Biochemist: The target is FAD synthase, which makes the cofactor FAD. Where does our helical minibinder sit on it?

Target: MTNDNPRTVIAQGTFDLLHPGHVHYLEEAAAMGDELYVIVARKSNVDHKKAPICSAAQRRDVVDALEVVDEAILGHEEDIFVPIERIDPDVIALGHDQHHDADAIEDELERRGIDCVVDRASGRESTREDEVLSTRLIIDRILERRDR

Starting binder: LEKFRRLLEVVEEIYEVLKAADDEKEQKREMVKVLRENGFEKEVEIFLMILEQHAEEGPDTVYNRLKRLVEKRKRRAERRMRERRGGRRGRRR

Here is the predicted structure of the unmutated complex.
């Protein structure tokens, strides 16, 4: 085989109201390998968070439009590792704010026999005063500026 | 690069079998057959996932998604080749 096997990276998240923090995460994830597939959660995967504003299909389609993303895929309804097993990645890229998830993910990968590295992207620092780097802050700003 | 050109041709063949199939199960079977016959085993799972997620939107949507994926990969490969060749300015002749 004359072709090198591409190094495959999976990123994951809700990606609701897209912001520069999301783009930074995906750019760093893409830099970890040759191909980037993004698993877009159907629901919030964090039990204490509210439902996403945008539909799962819309969030997937917006993420898929980013040049650094090879394909965005909706996650499994109950088991985020199903698409991970199918793709069989070399790297899983975690966001900078997923400190407590890494050990659980690594344990589950070992339990399922998935041989991949877990790496973490850095956080994006604001470079302009007008930047909003979280979905919660976007929502807060909308509520402040657009009285219902 | 030749690999991605061949894969784009395969995507055209896949489009024809997606349109001819009676249901999604047959679409999957025929697409996998085309991929394997042309030596694209590595693409099988991701192409299947795209088909599964877009089958209700029709074969045109699936085709456009598959084509876009391959075109993105081709552009990335082309960019990497230019970066290697353009690492020195005096190497263009």
């Amino acid at each position: 085989m004359t072709n090198d096997n591409p190094r495959t990276v999976i990123a994951q998240g809700t990606f609701d109201l897209l912001h520069p923090g999301h783009v930074h995460y995906l750019e760093e994830a893409a830099a970890m390998g040759d191909e980037l597939y993004v698993i877009v959660a159907r629901k919030s995967n964090v039990d204490h968070k509210k439902a996403p504003i945008c539909s799962a299909a819309q969030r997937r389609d917006v993420v898929d439009a980013l040049e650094v993303v090879d394909e965005a895929i909706l996650g499994h309804e109950e088991d985020i590792f199903v698409p991970i097993e199918r793709i069989d990645p070399d790297v899983i890229a975690l966001g900078h704010d997923q400190h407590h998830d890494a050990d659980a993910i690594e344990d589950e990968l070992e339990r399922r026999g998935i041989d991949c590295v877990v790496d973490r992207a850095s956080g994006r620092e604001s470079t302009r005063e007008d930047e909003v780097l979280s979905t919660r802050l976007i929502i807060d700003r909308i509520l402040e500026r657009r009285d219902r | 690069l030749e690999k991605f050109r061949r894969l784009l041709e395969v995507v055209e063949e896949i489009y024809e079998v997606l349109k001819a199939a009676d249901d999604e199960k047959e679409q999957k079977r025929e697409m996998v057959k085309v991929l394997r016959e042309n030596g694209f085993e590595k693409e099988v799972e991701i192409f299947l996932m795209i088909l599964e997620q877009h089958a209700e939107e029709g074969p045109d949507t699936v085709y456009n998604r598959l084509k876009r994926l391959v075109e993105k990969r081709k552009r990335r490969a082309e960019r990497r080749m230019r970066e290697r060749r353009g690492g020195r300015r005096g190497r263009r002749r």

Structural biologist: Our third helix covers the target's Tyr37, Ile73 and Ile87, between Arg60 and Arg86. Our fourth follows an acidic stretch including Asp34, Asp64, Glu67 and Asp70. All structures and binding effects here are computed, not measured, and may be mistaken.

Biochemist: If we introduced I46K, L48Q and R76Y, should we expect improvement?

Structural biologist: No, expect a steep decline. Position 46 trades hydrophobic contact with the target's Ile73 for a salt bridge to Glu35. Tyr76 lies against the target's N-terminal loop, giving up arginine's bridge to Asp70, while Gln48 remains peripheral. The pose shifts, so blame is hard to assign.

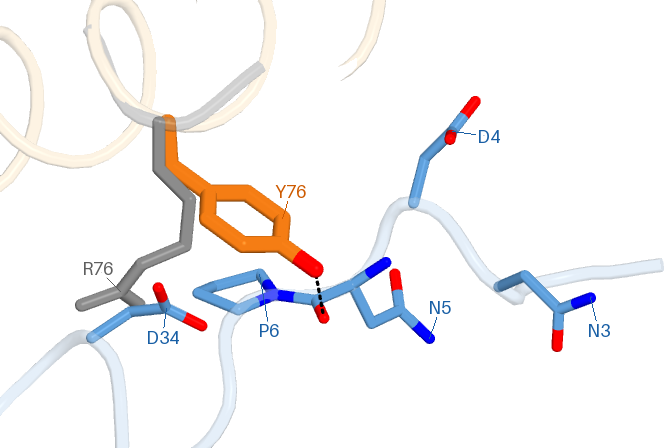
R76Y near the target's Asp4, Asn5, Pro6 and Asp34, with the old side chain gray and overlaid on the new pose, the new one orange and target residues blue. Here and below, any dashes link polar atoms that lie close in one sampled model; a bond that most other predictions lack is treated as absent in the text.

Biochemist: Would swapping the baseline for the L7M, F40R mutant improve our hit?

Structural biologist: Yes, a predicted improvement, and it becomes the baseline. Neither position, in our first helix and a loop respectively, steadily touches the target before or after. Our Ile46 gains contact with the target's Ile87, but the contacts don't really explain the gain.

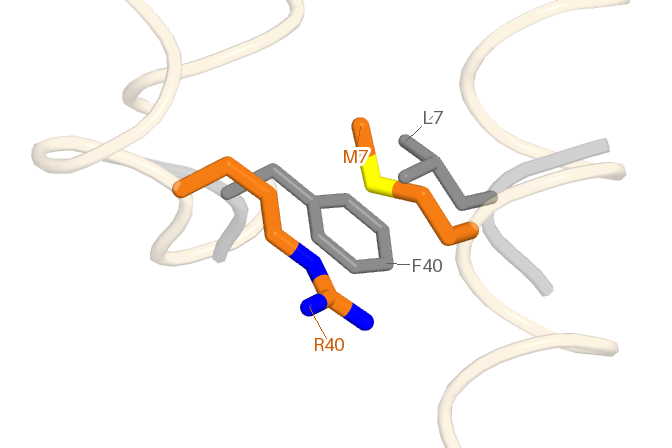
L7M and F40R, with no target residue close enough to draw.

Biochemist: After E45Q and R80E, does it bind more or less avidly?

Structural biologist: Apparently neither; predicted binding is unchanged, so the baseline stays. Gln45 still rests on the target's Arg86, with a hydrogen bond replacing the salt bridge. Glu80 loses the bridge to the target's Asp34. Neither charge pair seems essential.

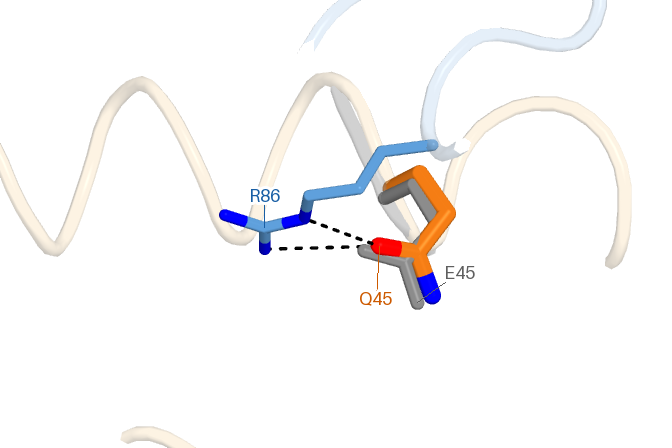
E45Q beside the target's Arg86.

Biochemist: What happens to binding with Q53K and R68Y?

Structural biologist: It is predicted to deteriorate sharply. Our Gln53, in the third helix, hydrogen-bonds to the target's Arg60 and Leu74 backbone and nestles against Ile73. Lysine reaches the target's Asp64 and Glu71 instead, but puts positive charge beside Arg60. Tyr68 also forfeits a bridge to Asp64. Either could hurt.

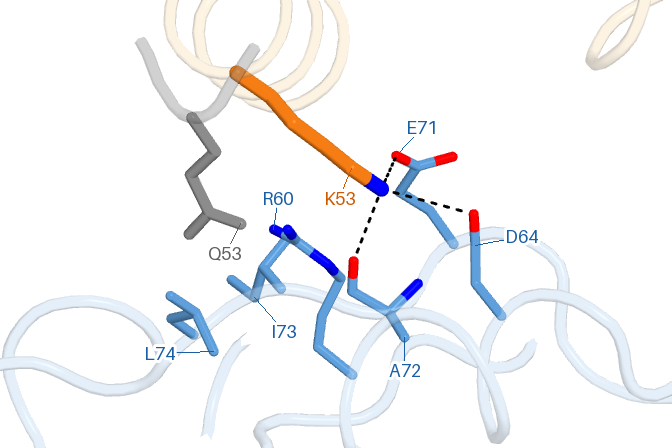
Q53K among the target's Arg60, Asp64, Glu71 and Leu74.

Biochemist: Should we expect K3L with Q53N to help?

Structural biologist: No, expect a decline. Leu3 merely grazes the target, where lysine had no steady contact. Asn53 keeps touching the target's Ile73 but loses Leu74 and bonds to Arg60 through its own backbone. The pose shifts, perhaps because asparagine is too short to span glutamine's partners.

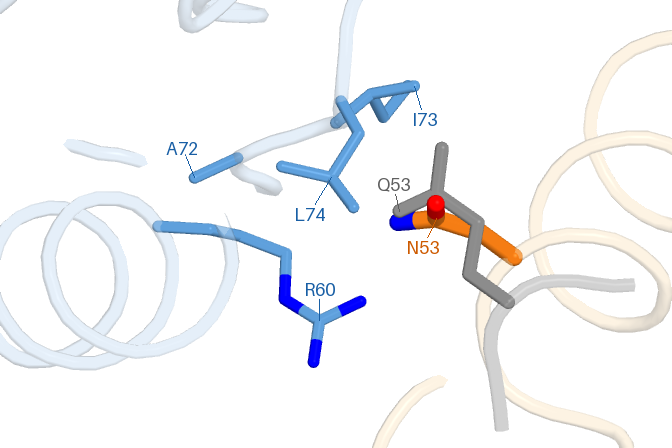
Q53N near the target's Arg60, Ile73 and Leu74.

Biochemist: Would the V11S, K42R, Q53D mutant be a better hit?

Structural biologist: No, a predicted setback. Position 11 stays out of the interface. Arg42 moves from lysine's spot on the target's Pro6 to reach Thr8, Ile87 and Asp90. Asp53, however, loses glutamine's hydrogen bonds, and our Arg68 and Arg75 lose their salt bridges, which may outweigh those additions.

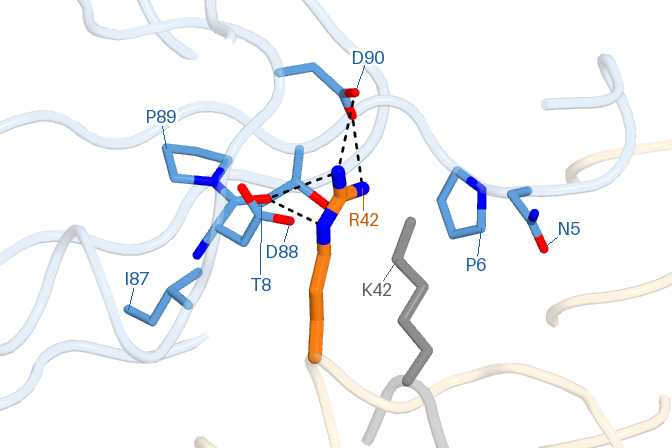
K42R near the target's Pro6, Thr8, Ile87 and Asp90.

Biochemist: After M49V and Q53Y, is binding more or less avid?

Structural biologist: Much less, by prediction. Our Met49 spreads across the target's Ile73, Pro83, Arg86 and Ile87, whereas short, branched valine reaches only Ile73. Tyr53 leans on the target's Leu74 without glutamine's hydrogen bonds. Both losses plausibly matter.

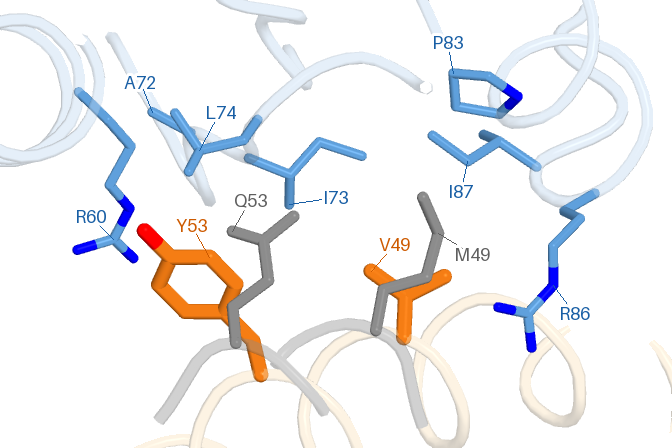
M49V and Q53Y facing the target's Arg60, Ile73, Leu74, Pro83, Arg86 and Ile87.

Biochemist: What happens with E45Q, I46W and R80K?

Structural biologist: Modelled binding falls steeply, although the partners persist. Gln45 hydrogen-bonds to the target's Arg86, Trp46 covers Tyr37 and Ile87 as isoleucine did, and Lys80 still pairs with Asp34. Since E45Q and a harsher change at 80 were tolerated together, I suspect tryptophan's bulk, though the contacts don't show why.

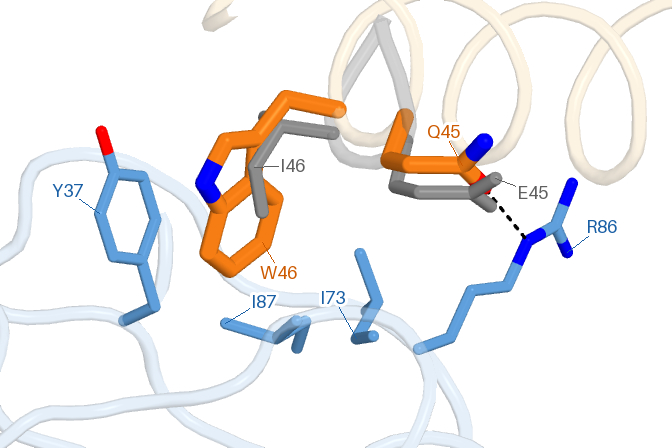
I46W and E45Q against the target's Tyr37, Ile73, Arg86 and Ile87.

Biochemist: If we introduced Q53H, K72R and R75E, should we expect improvement?

Structural biologist: No, expect no meaningful change; the baseline stays. In a shifted pose, His53 keeps a hydrogen bond to the target's Arg60 and exchanges Leu74 for Asp61, Glu71 and the Ala72 backbone. Arg72 pairs with the target's Asp70, replacing lysine's backbone bonds with one to Glu67, while Glu75 loses its bridge to Glu67. Gains and losses may cancel.

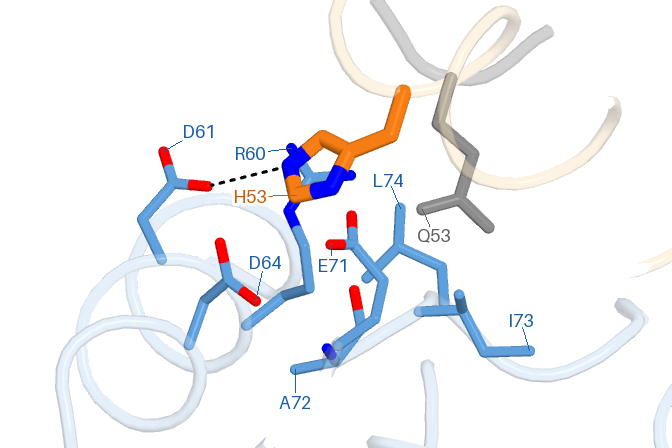
Q53H among the target's Arg60, Asp61, Asp64, Glu71 and Ala72.

Biochemist: Would swapping the baseline for K42R, L48V, R73Q improve our hit?

Structural biologist: Yes, a predicted improvement, and all three carry forward. Arg42 rests on the target's Pro6 as lysine did, and position 48 still only brushes Arg86. Gln73, in our fourth helix, replaces a salt bridge to the target's Glu35 with a hydrogen bond and keeps the bond to Tyr37. A neutral amide may suit this arginine-rich helix, but its contribution isn't isolated.

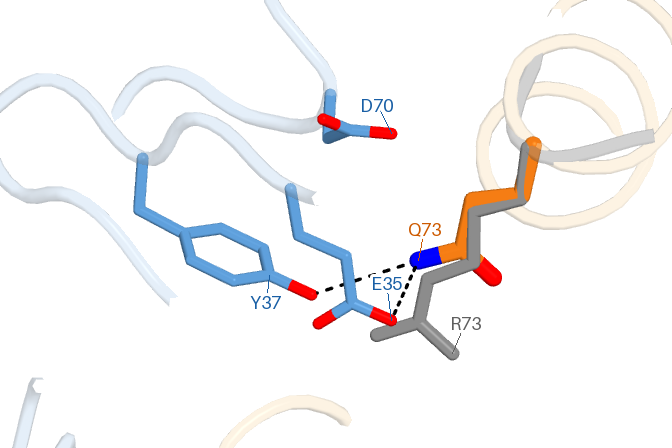
R73Q beside the target's Glu35, Tyr37 and Asp70.

Biochemist: After M49F, Q53D and H54Y, does it bind more or less avidly?

Structural biologist: Far less avidly, the prediction says. Phe49 keeps methionine's partners. Asp53 bridges to the target's Arg60 and keeps the Leu74 backbone bond, but stops packing against Ile73 and Leu74. Tyr54 engages Arg60, which histidine only skimmed. Lost packing or crowding by the rings might be responsible; the contacts leave it unclear.

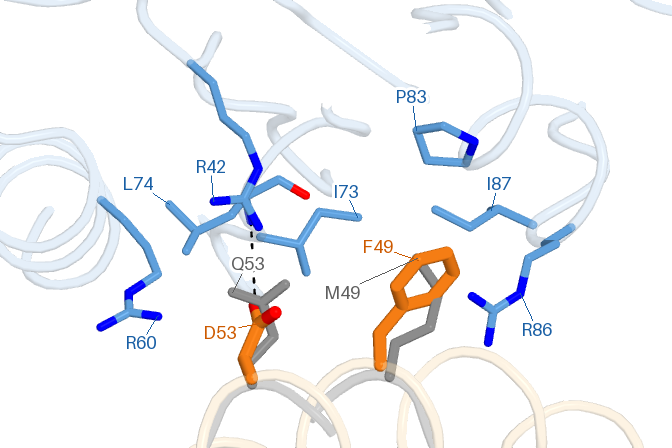
M49F and Q53D facing the target's Arg60, Ile73, Leu74, Pro83, Arg86 and Ile87.

Biochemist: What happens to binding with R65K and R79E?

Structural biologist: It is expected to weaken. Our Arg65 bridges the target's Asp61 and Asp64, but lysine, lacking the broad guanidinium group, holds only Asp64. Glu79 loses the bridge to the target's Glu67. Both changes probably loosen our fourth helix on the acidic stretch.

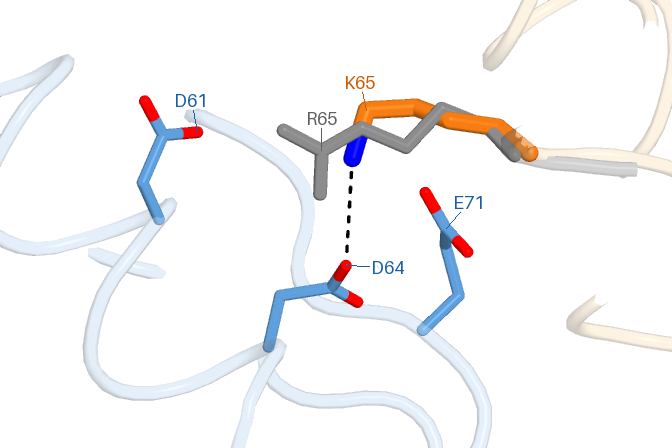
R65K near the target's Asp61, Asp64 and Glu71.

Biochemist: Should we expect improvement from E45D with R65K?

Structural biologist: No, expect a large decline. Lys65 again misses the target's Asp61, and Asp45 hardly reaches Arg86, which glutamate both packed against and paired with. Given that glutamine was tolerated, reach may matter more than charge at 45.

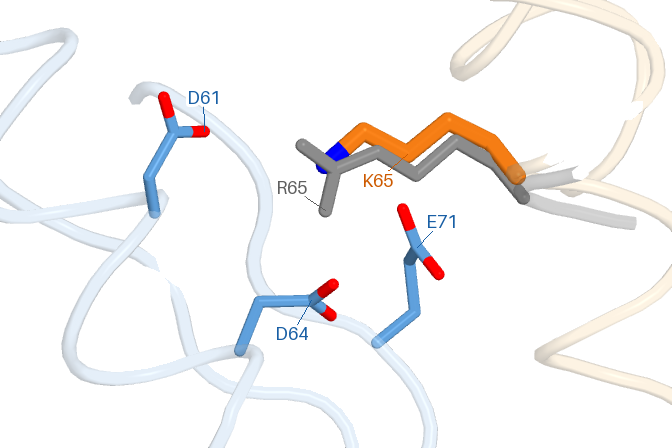
R65K with the target's Asp61, Asp64 and Glu71.

Biochemist: Would the E45D, Q53W, H54L mutant be a better hit?

Structural biologist: No, a major predicted setback. The binder has no reliable placement, so I can't describe new contacts. Shortening 45 and putting a bulky ring at 53 may disrupt our hold on the target's Arg86 and Arg60; His54 was only marginally involved.

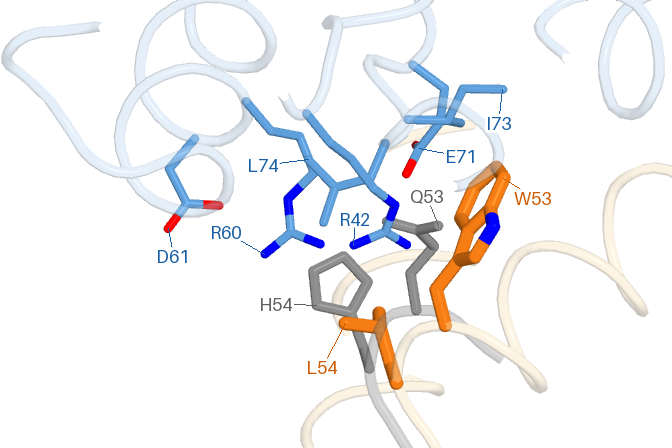
Q53W and H54L with the target's Arg60, Asp61, Glu71, Ile73 and Leu74.

Biochemist: After K25E, H54I and Q73R, is binding more or less avid?

Structural biologist: Less avid, as modelled. Position 25 stays away from the target, and Ile54 only grazes its Arg60. Arg73 forms salt bridges with the target's Glu35 and Asp70, but our Gln53 loses its bond to Arg60. That fits a preference for glutamine at 73, though Ile54 could equally be responsible.

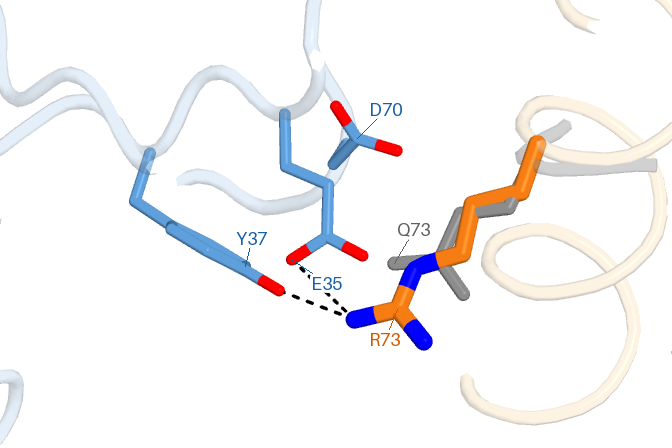
Q73R beside the target's Glu35, Tyr37 and Asp70.

Biochemist: Which design comes out best?

Structural biologist: The one carrying L7M, F40R, K42R, L48V and R73Q, predicted to bind far better than the start, with a confidently modelled interface.

Final binder: LEKFRRMLEVVEEIYEVLKAADDEKEQKREMVKVLRENGREREVEIFVMILEQHAEEGPDTVYNRLKRLVEKQKRRAERRMRERRGGRRGRRR

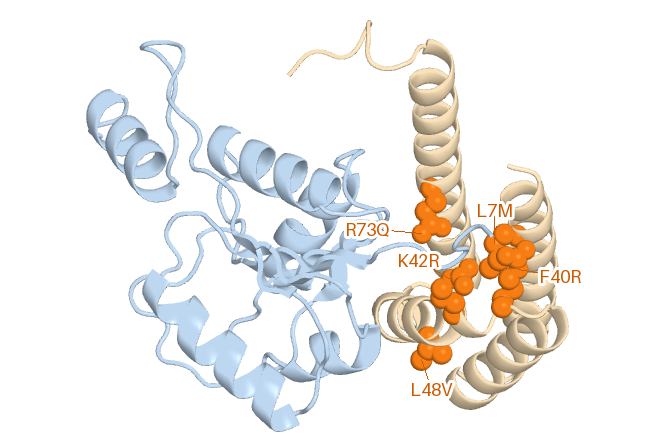
The final complex, with the target pale blue, the binder pale orange and side chains that differ from the start as orange spheres.

Biochemist: So what does this target want from a binder?

Structural biologist: On our third helix, the predictions favor medium-sized hydrophobic side chains: Ile46 on the target's Tyr37 and Ile87, and flexible Met49 across Ile73, Pro83, Arg86 and Ile87. Position 45 seems to need glutamate's or glutamine's reach to the target's Arg86. Position 53 favors glutamine bonding to the target's Arg60 and Leu74, with histidine tolerated in one combination.

On our fourth helix, they favor Arg65, Arg68, Lys72, Arg76 and Arg79 along the target's acidic stretch and its exposed backbone, with neutral Gln73 at Glu35 and Tyr37.

They argue against lysine or tryptophan at 46, valine or phenylalanine at 49, aspartate at 45, lysine at 65, and charged, shortened or large aromatic residues at 53. Since mutations came in groups, each preference is an inference, and an added salt bridge alone is no sign of better predicted binding.